The starting design was an 81-residue minibinder against a bacterial DUF4442 domain-containing protein.

Target sequence: MSAPRRTAGERLLSAWRALSGLPGGRLLFTCLVRLMIPYTGSVWPRVEVLEPGHAKISIRQRRRLEQHLGSIHAMALANVAEFASGAAMSTAIPAGYRGIVTKMQIEYFKKARGTVTAEAWATLPDLSVEAEHEFVSAVRDEAGDVVASAVVTWRLGPMQ

Starting binder: QEQILRVRAQEKPESQYDDVVVIPSYVIDDNGKETYALLQSYQGKEIAEKIPENKIYLAKGKVLLPEFNIYIGEIEAALDQ

Modelled complex:
């Protein structure tokens, strides 16, 4: 019996490994994300680290991401936090599994200005049954201060 | 292996460095079928200003990642269309 095709997470990690060492490869990867997942791409995410179970993804302050008082919009922060959790989770789980966000709780601690980075870790969860799993994503500014922290709940189960 | 590509820009090219431009595009085959692709060029960010929106141009490029239709190449002069 031949193995099935790789998951979206495995394909994404494969593309990251092929592109990240090239000049301009991280921009190319951002454009790939924008093509594959347009809403996620709307915040122009720059992946800095992508490894099984670990993601660091930055966004810069841009006019279209600002709220009216000149900081990064709370929903842009939520977007990149969710993406980091999904990237960490999807690269940690084996082929044949899928996930969907069922809950997100985010707290905001500081106005976000400049470039901010979302970081998430995911250890391989128990996938013997379909269940919900929580993943923490922290968003930090250039000073190292946490500007937002999210707990993202993913329901993970076999593809069918 | 380089080939001549007929390309139509999907959206304005993006540049993060002075010498690197990424062009979300349609590659047009001999039958006129358009397939979404990304073309990366190292010709400098000024080339991005010369690419006509929604018009066909030529590029010399090679496939970098065929699974994702990613090419590395050089933009030729823009064609009138």
């Amino acid at each position: 019996m031949s193995a099935p095709r790789r998951t979206a997470g495995e394909r994404l990690l494969s593309a990251w490994r092929a592109l990240s060492g090239l000049p301009g490869g991280r921009l190319l990867f951002t454009c790939l994300v924008r093509l594959m997942i347009p809403y996620t791409g709307s915040v122009w995410p720059r992946v800095e680290v992508l490894e099984p179970g670990h993601a660091k993804i930055s966004i810069r302050q841009r006019r279209r991401l600002e709220q009216h008082l000149g900081s990064i919009h709370a929903m842009a922060l939520a977007n990149v936090a969710e993406f980091a959790s999904g990237a960490a989770m999807s690269t940690a789980i084996p082929a044949g599994y899928r996930g969907i966000v069922t809950k997100m709780q985010i707290e905001y601690f500081k106005k976000a200005r400049g470039t901010v980075t979302a970081e998430a870790w995911a250890t391989l969860p128990d996938l013997s049954v379909e269940a919900e799993h929580e993943f923490v994503s922290a968003v930090r500014d250039e000073a190292g201060d946490v500007v937002a922290s999210a707990v993202v709940t993913w329901r993970l189960g076999p593809m069918q | 292996q380089e080939q001549i590509l007929r390309v139509r820009a999907q959206e304005k090219p993006e540049s993060q460095y002075d010498d690197v431009v990424v062009i979300p595009s349609y590659v047009i085959d001999d039958n006129g079928k358009e397939t979404y692709a990304l073309l990366q060029s190292y010709q400098g960010k000024e080339i991005a200003e010369k690419i006509p929106e929604n018009k066909i141009y030529l590029a010399k490029g090679k496939v970098l990642l065929p699974e994702f239709n990613i090419y590395i190449g050089e933009i030729e002069a823009a064609l009138d269309q």

The binder laid its strands across a hydrophobic, largely helical surface that included target L19, L27, L28, C31, L32 and L35, while its loops reached target W44 and the surrounding arginines. All structures and effects here were computed rather than measured, with each outcome resting on how a predicted interface was rated. Each trial was compared with the reference, the best design up to that point.

## Trial 1: F68Y

Binder F68, in a loop, lay against target R11, A15, L32 and M36. Tyrosine here was predicted to impair binding. The variant could not be placed reliably, but a hydroxyl may be costly to bury in such a nonpolar site.

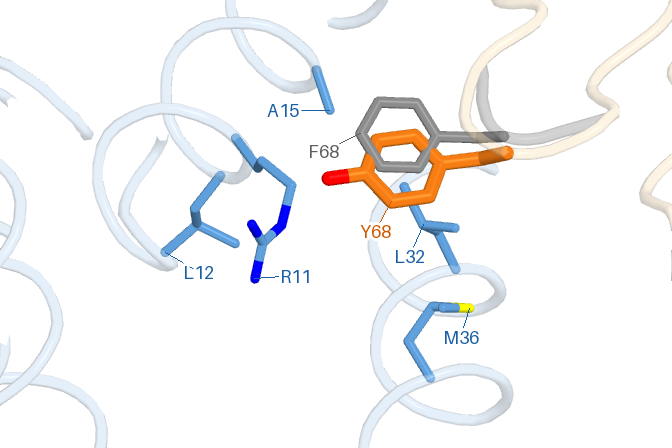
F68Y beside target R11, A15, L32 and M36, with the old side chain gray, the new one orange and target residues blue. Dashes in these pictures mark polar contacts in a single prediction; the text counts only contacts that most of the models share.

## Trial 2: V20Q+L64S

Binder loop residue V20 touched target G24, and strand residue L64 met target L19 and L22. The double replacement was a far poorer predicted binder. No dependable pose emerged; lost hydrophobic packing at either site is a plausible cause.

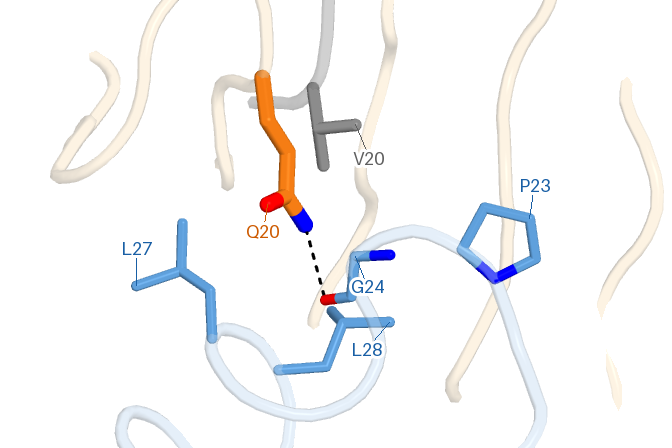
V20Q with target P23, G24, L27 and L28.

## Trial 3: E14S+Q16Y

Both binder loop residues rested on target L27, and E14 also met target W44. This variant was predicted to bind more weakly. Its placement was too uncertain to show why, or which replacement mattered.

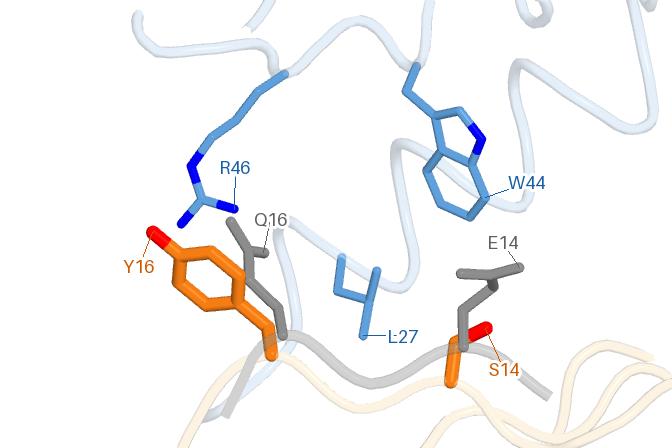
E14S+Q16Y near target L27, W44 and R46.

## Trial 4: Q40G

From a binder strand, Q40 hydrogen-bonded to the backbone of target P23 and leaned on target L28. Removing its side chain was predicted to improve binding, and the variant became the reference.

Glycine only grazed target L28, but binder D18 now reached target G24, and binder V20 reached target L27. Binder E11, Q16 and L38 lost their hold on target R34, L27 and L28, respectively. The smaller residue may have let the binder settle into a fit worth more than the hydrogen bond.

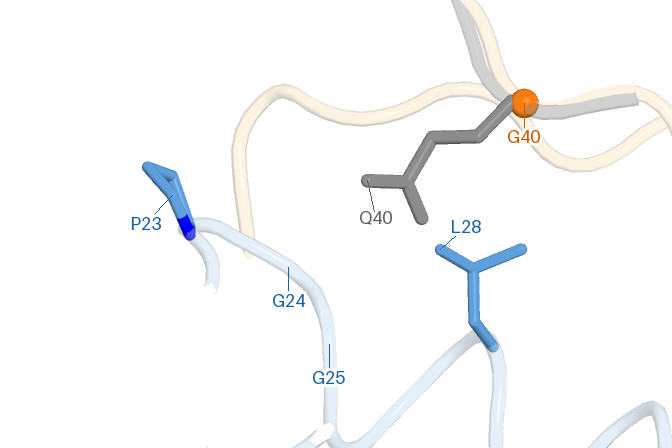
Q40G opposite target P23, G24, G25 and L28.

## Trial 5: Y17L+F68I

In the binder's loops, Y17 now lay against target R60, and F68 against target R11, A15 and L32. Replacing both rings was predicted to impair binding severely. There was no trustworthy pose, though the smaller side chains may have left space unfilled.

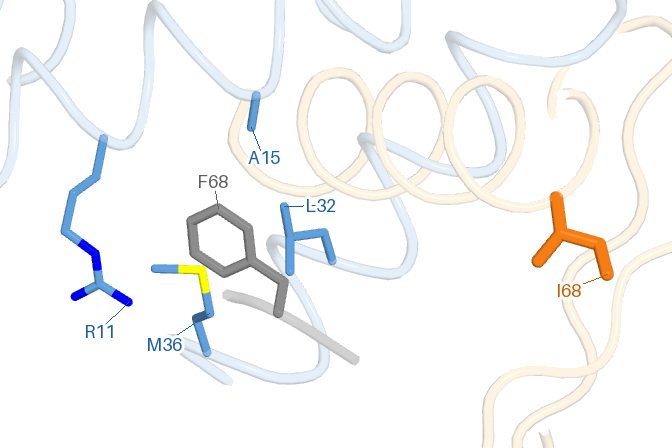
F68I laid onto the earlier design's pose, with target R11, A15, L32 and M36.

## Trial 6: Q10K

Binder Q10 sat in a loop without lasting contact with the target. The lysine variant was a better predicted binder and was carried forward. It made no consistent contact either, so the interface offered no explanation.

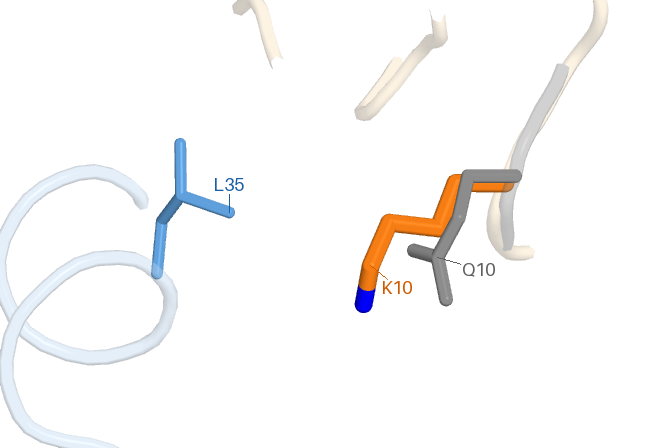
Q10K and target L35.

## Trial 7: E14Y+Y17E

Binder E14 lay on target L27 and W44, while its loop neighbour Y17 only brushed target R46. Together the replacements were predicted to improve binding, and both were kept. Binder Y14 packed against target C31 and W44, and binder E17 had no regular partner. Either the ring's packing or a negative charge moved nearer the target's arginines could have helped.

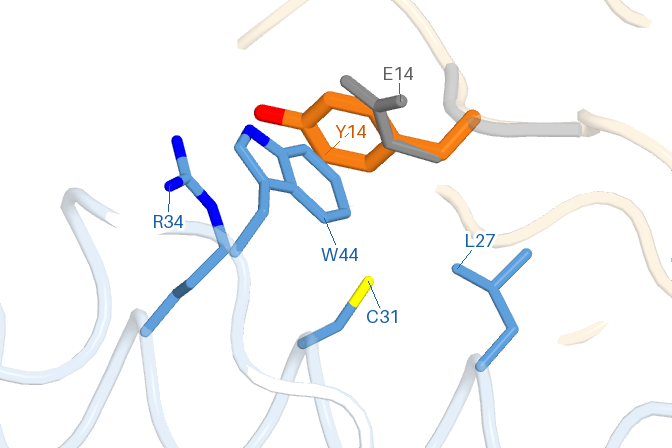
E14Y among target L27, C31, R34 and W44.

## Trial 8: Y36L

Binder strand residue Y36 rested on target L35. With leucine, the design was predicted to bind more tightly and became the reference. The contact persisted, and binder K10 now joined it. A compact aliphatic side chain probably suited target L35 while leaving room for the lysine's carbon chain.

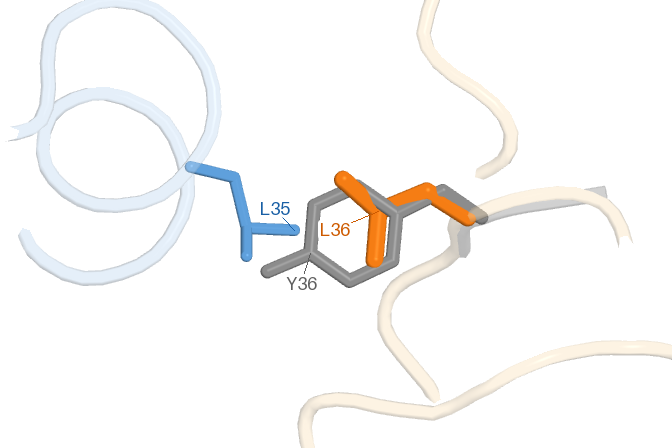
Y36L next to target L35.

## Trial 9: Q16V+L36N

Binder Q16 skimmed target L27, W44 and R62, and binder L36 sat on target L35. The pair gave a much poorer predicted binder. Valine met target L27 and asparagine still met target L35, but binder K10 and L38 left that leucine, and binder D19 left target P23. A polar amide in the hydrophobic cluster is the likelier cause, although it was not tested alone.

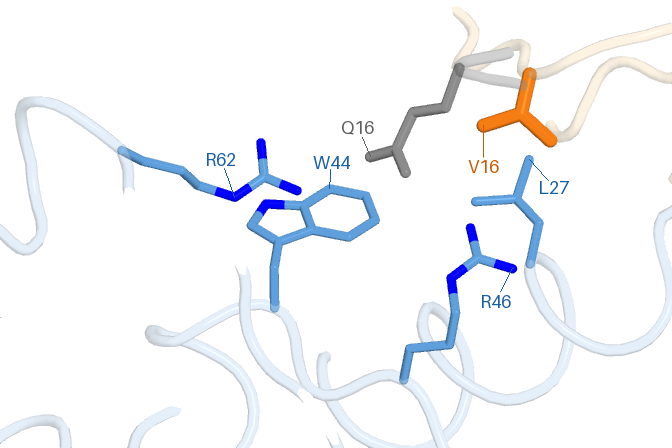
Q16V with target L27, W44, R46 and R62.

## Trial 10: Q16W+V22F

Binder Q16 made only glancing contacts, whereas strand residue V22 nestled among target L27, L28 and C31. With both enlarged, the design was predicted to bind far more weakly.

Tryptophan lay on target L27, and phenylalanine added target G24 to valine's partners. Binder L38 and I70 gained target L28, but binder L38 lost target L32 and binder D19 lost target P23. The added bulk may have pushed the strands out of their preferred seat.

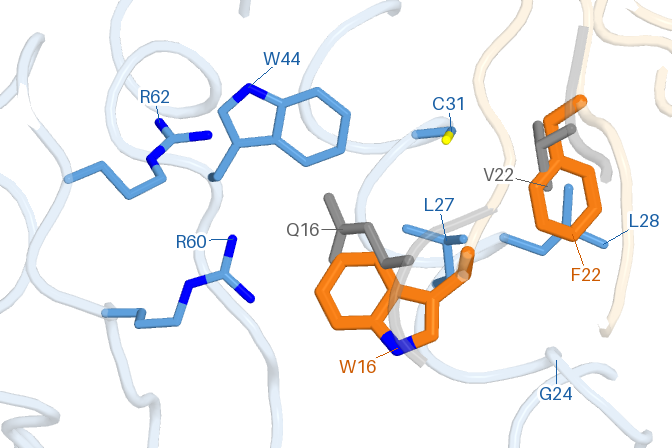
Q16W+V22F with target G24, L27, L28, C31 and W44.

## Trial 11: I51L+L65F

Binder loop residue I51 had no stable target contact, while strand residue L65 covered target A15, A18 and L19. These replacements were predicted to impair binding. Phenylalanine traded target L19 for S14, and binder I70 came off target L32, suggesting that the ring fitted this helix less well than leucine.

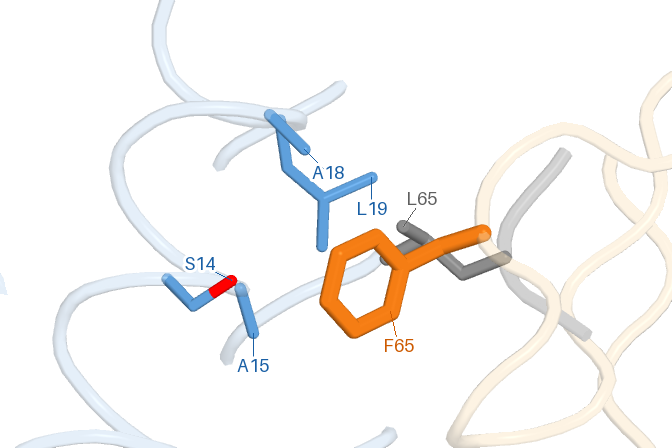
L65F against target S14, A15, A18 and L19.

## Trial 12: E11R

Binder loop residue E11 was just within reach of target R34. Reversing its charge made a poorer predicted binder. The new arginine sat close to target R34, probably repelling it, and binder K10 lost its contact with target L35.

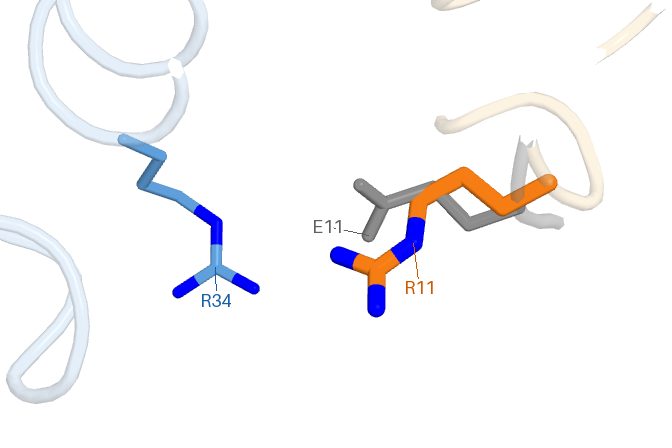
E11R facing target R34.

## Trial 13: Y14E+P52K

Binder Y14 lay across target L27, C31 and W44, while P52, in another binder loop, had no persistent contact. This variant was predicted to bind more tightly and took over as the reference. The restored glutamate kept target W44 and formed a salt bridge with target R62; the lysine found no steady partner. The bridge may have outweighed the ring's packing, though P52K could also have contributed.

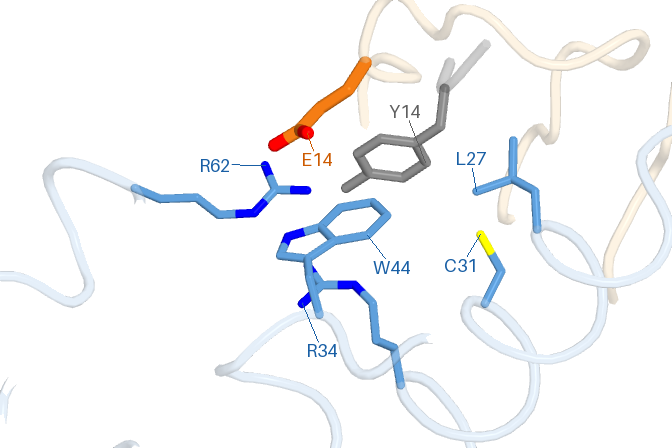
Y14E with target L27, C31, W44 and R62.

## Trial 14: D18I

Binder loop residue D18 touched target L27 and formed a salt bridge with target R46. Isoleucine was predicted to impair binding greatly. Its position was unresolved, but it cannot pair with arginine, which likely accounts for some of the loss.

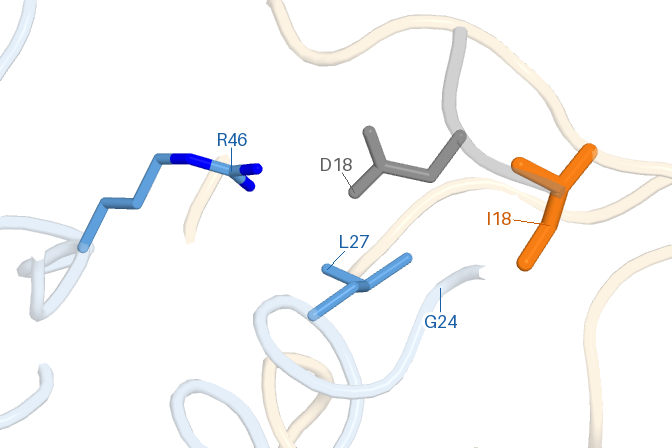
D18I laid onto the earlier design's pose, with target G24, L27 and R46.

## Trial 15: F68I

Binder F68 spanned target R11, A15, L32 and M36. With isoleucine as the sole replacement, the design was predicted to bind much more weakly. Of those partners only L32 remained, and binder E67 lost its salt bridge to target R11. Taken with F68Y, this suggests a site that needs the ring's reach but tolerates a hydroxyl poorly.

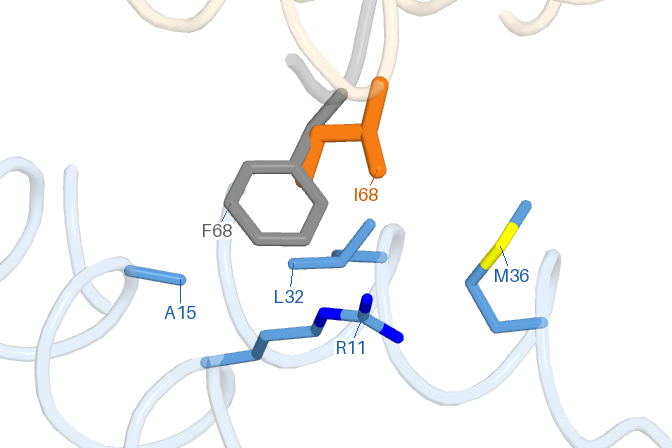
F68I beside target R11, A15, L32 and M36.

## Trial 16: Q16E+V20Y

Binder Q16 touched target L27, and V20, further along the loop, touched target G24 and L27. The combination was a poorer predicted binder. Both positions kept those partners, and the glutamate paired with target R46. However, binder D18 lost target R46 and L27, and binder D19 lost target P23. Competition for the arginine, or tyrosine's bulk, may have displaced the loop.

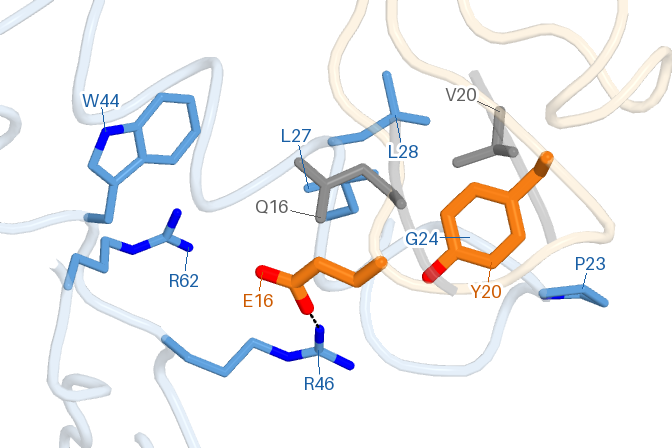
Q16E+V20Y with target P23, G24, L27 and R46.

## The final design and the target's preferences

The best design was the reference from trial 13, which differed from the start by Q10K+Y17E+Y36L+Q40G+P52K. It was predicted to bind far more tightly than the start, with a confidently modelled interface.

Final binder: QEQILRVRAKEKPESQEDDVVVIPSYVIDDNGKETLALLGSYQGKEIAEKIKENKIYLAKGKVLLPEFNIYIGEIEAALDQ

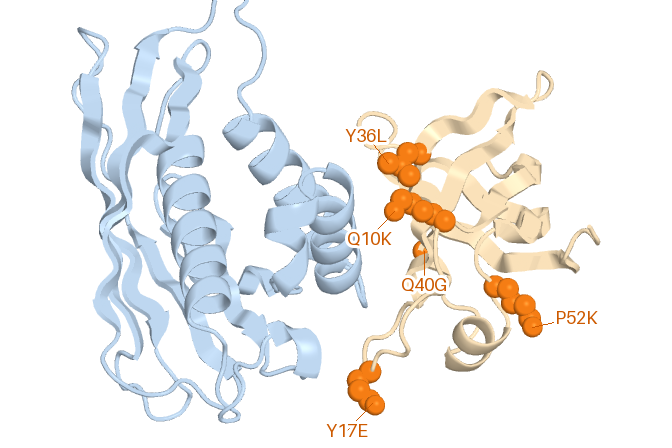
The final complex, with the target pale blue, the binder pale orange and side chains that differ from the start as orange spheres.

The predictions favored medium-sized aliphatic side chains over the target's helices: binder V22, L36, L38 and I70 on the surface from target L27 to L35, and binder L64 and L65 on target A18, L19 and L22. They preferred phenylalanine at binder position 68 and glycine at 40, while binder Y42 supplied a hydrogen bond to the backbone of target P23.

Around this core they favored acidic residues facing arginines, with binder E14 at target R62, binder D18 at target R46, and binder E67 at target R6 and R11.

Single replacements argued against arginine at binder position 11, isoleucine at 18, and tyrosine or isoleucine at 68. Less certainly, because the replacements came in pairs, the predictions also disfavored polar side chains at binder positions 20, 36 and 64, and bulky rings at 16, 20, 22 and 65.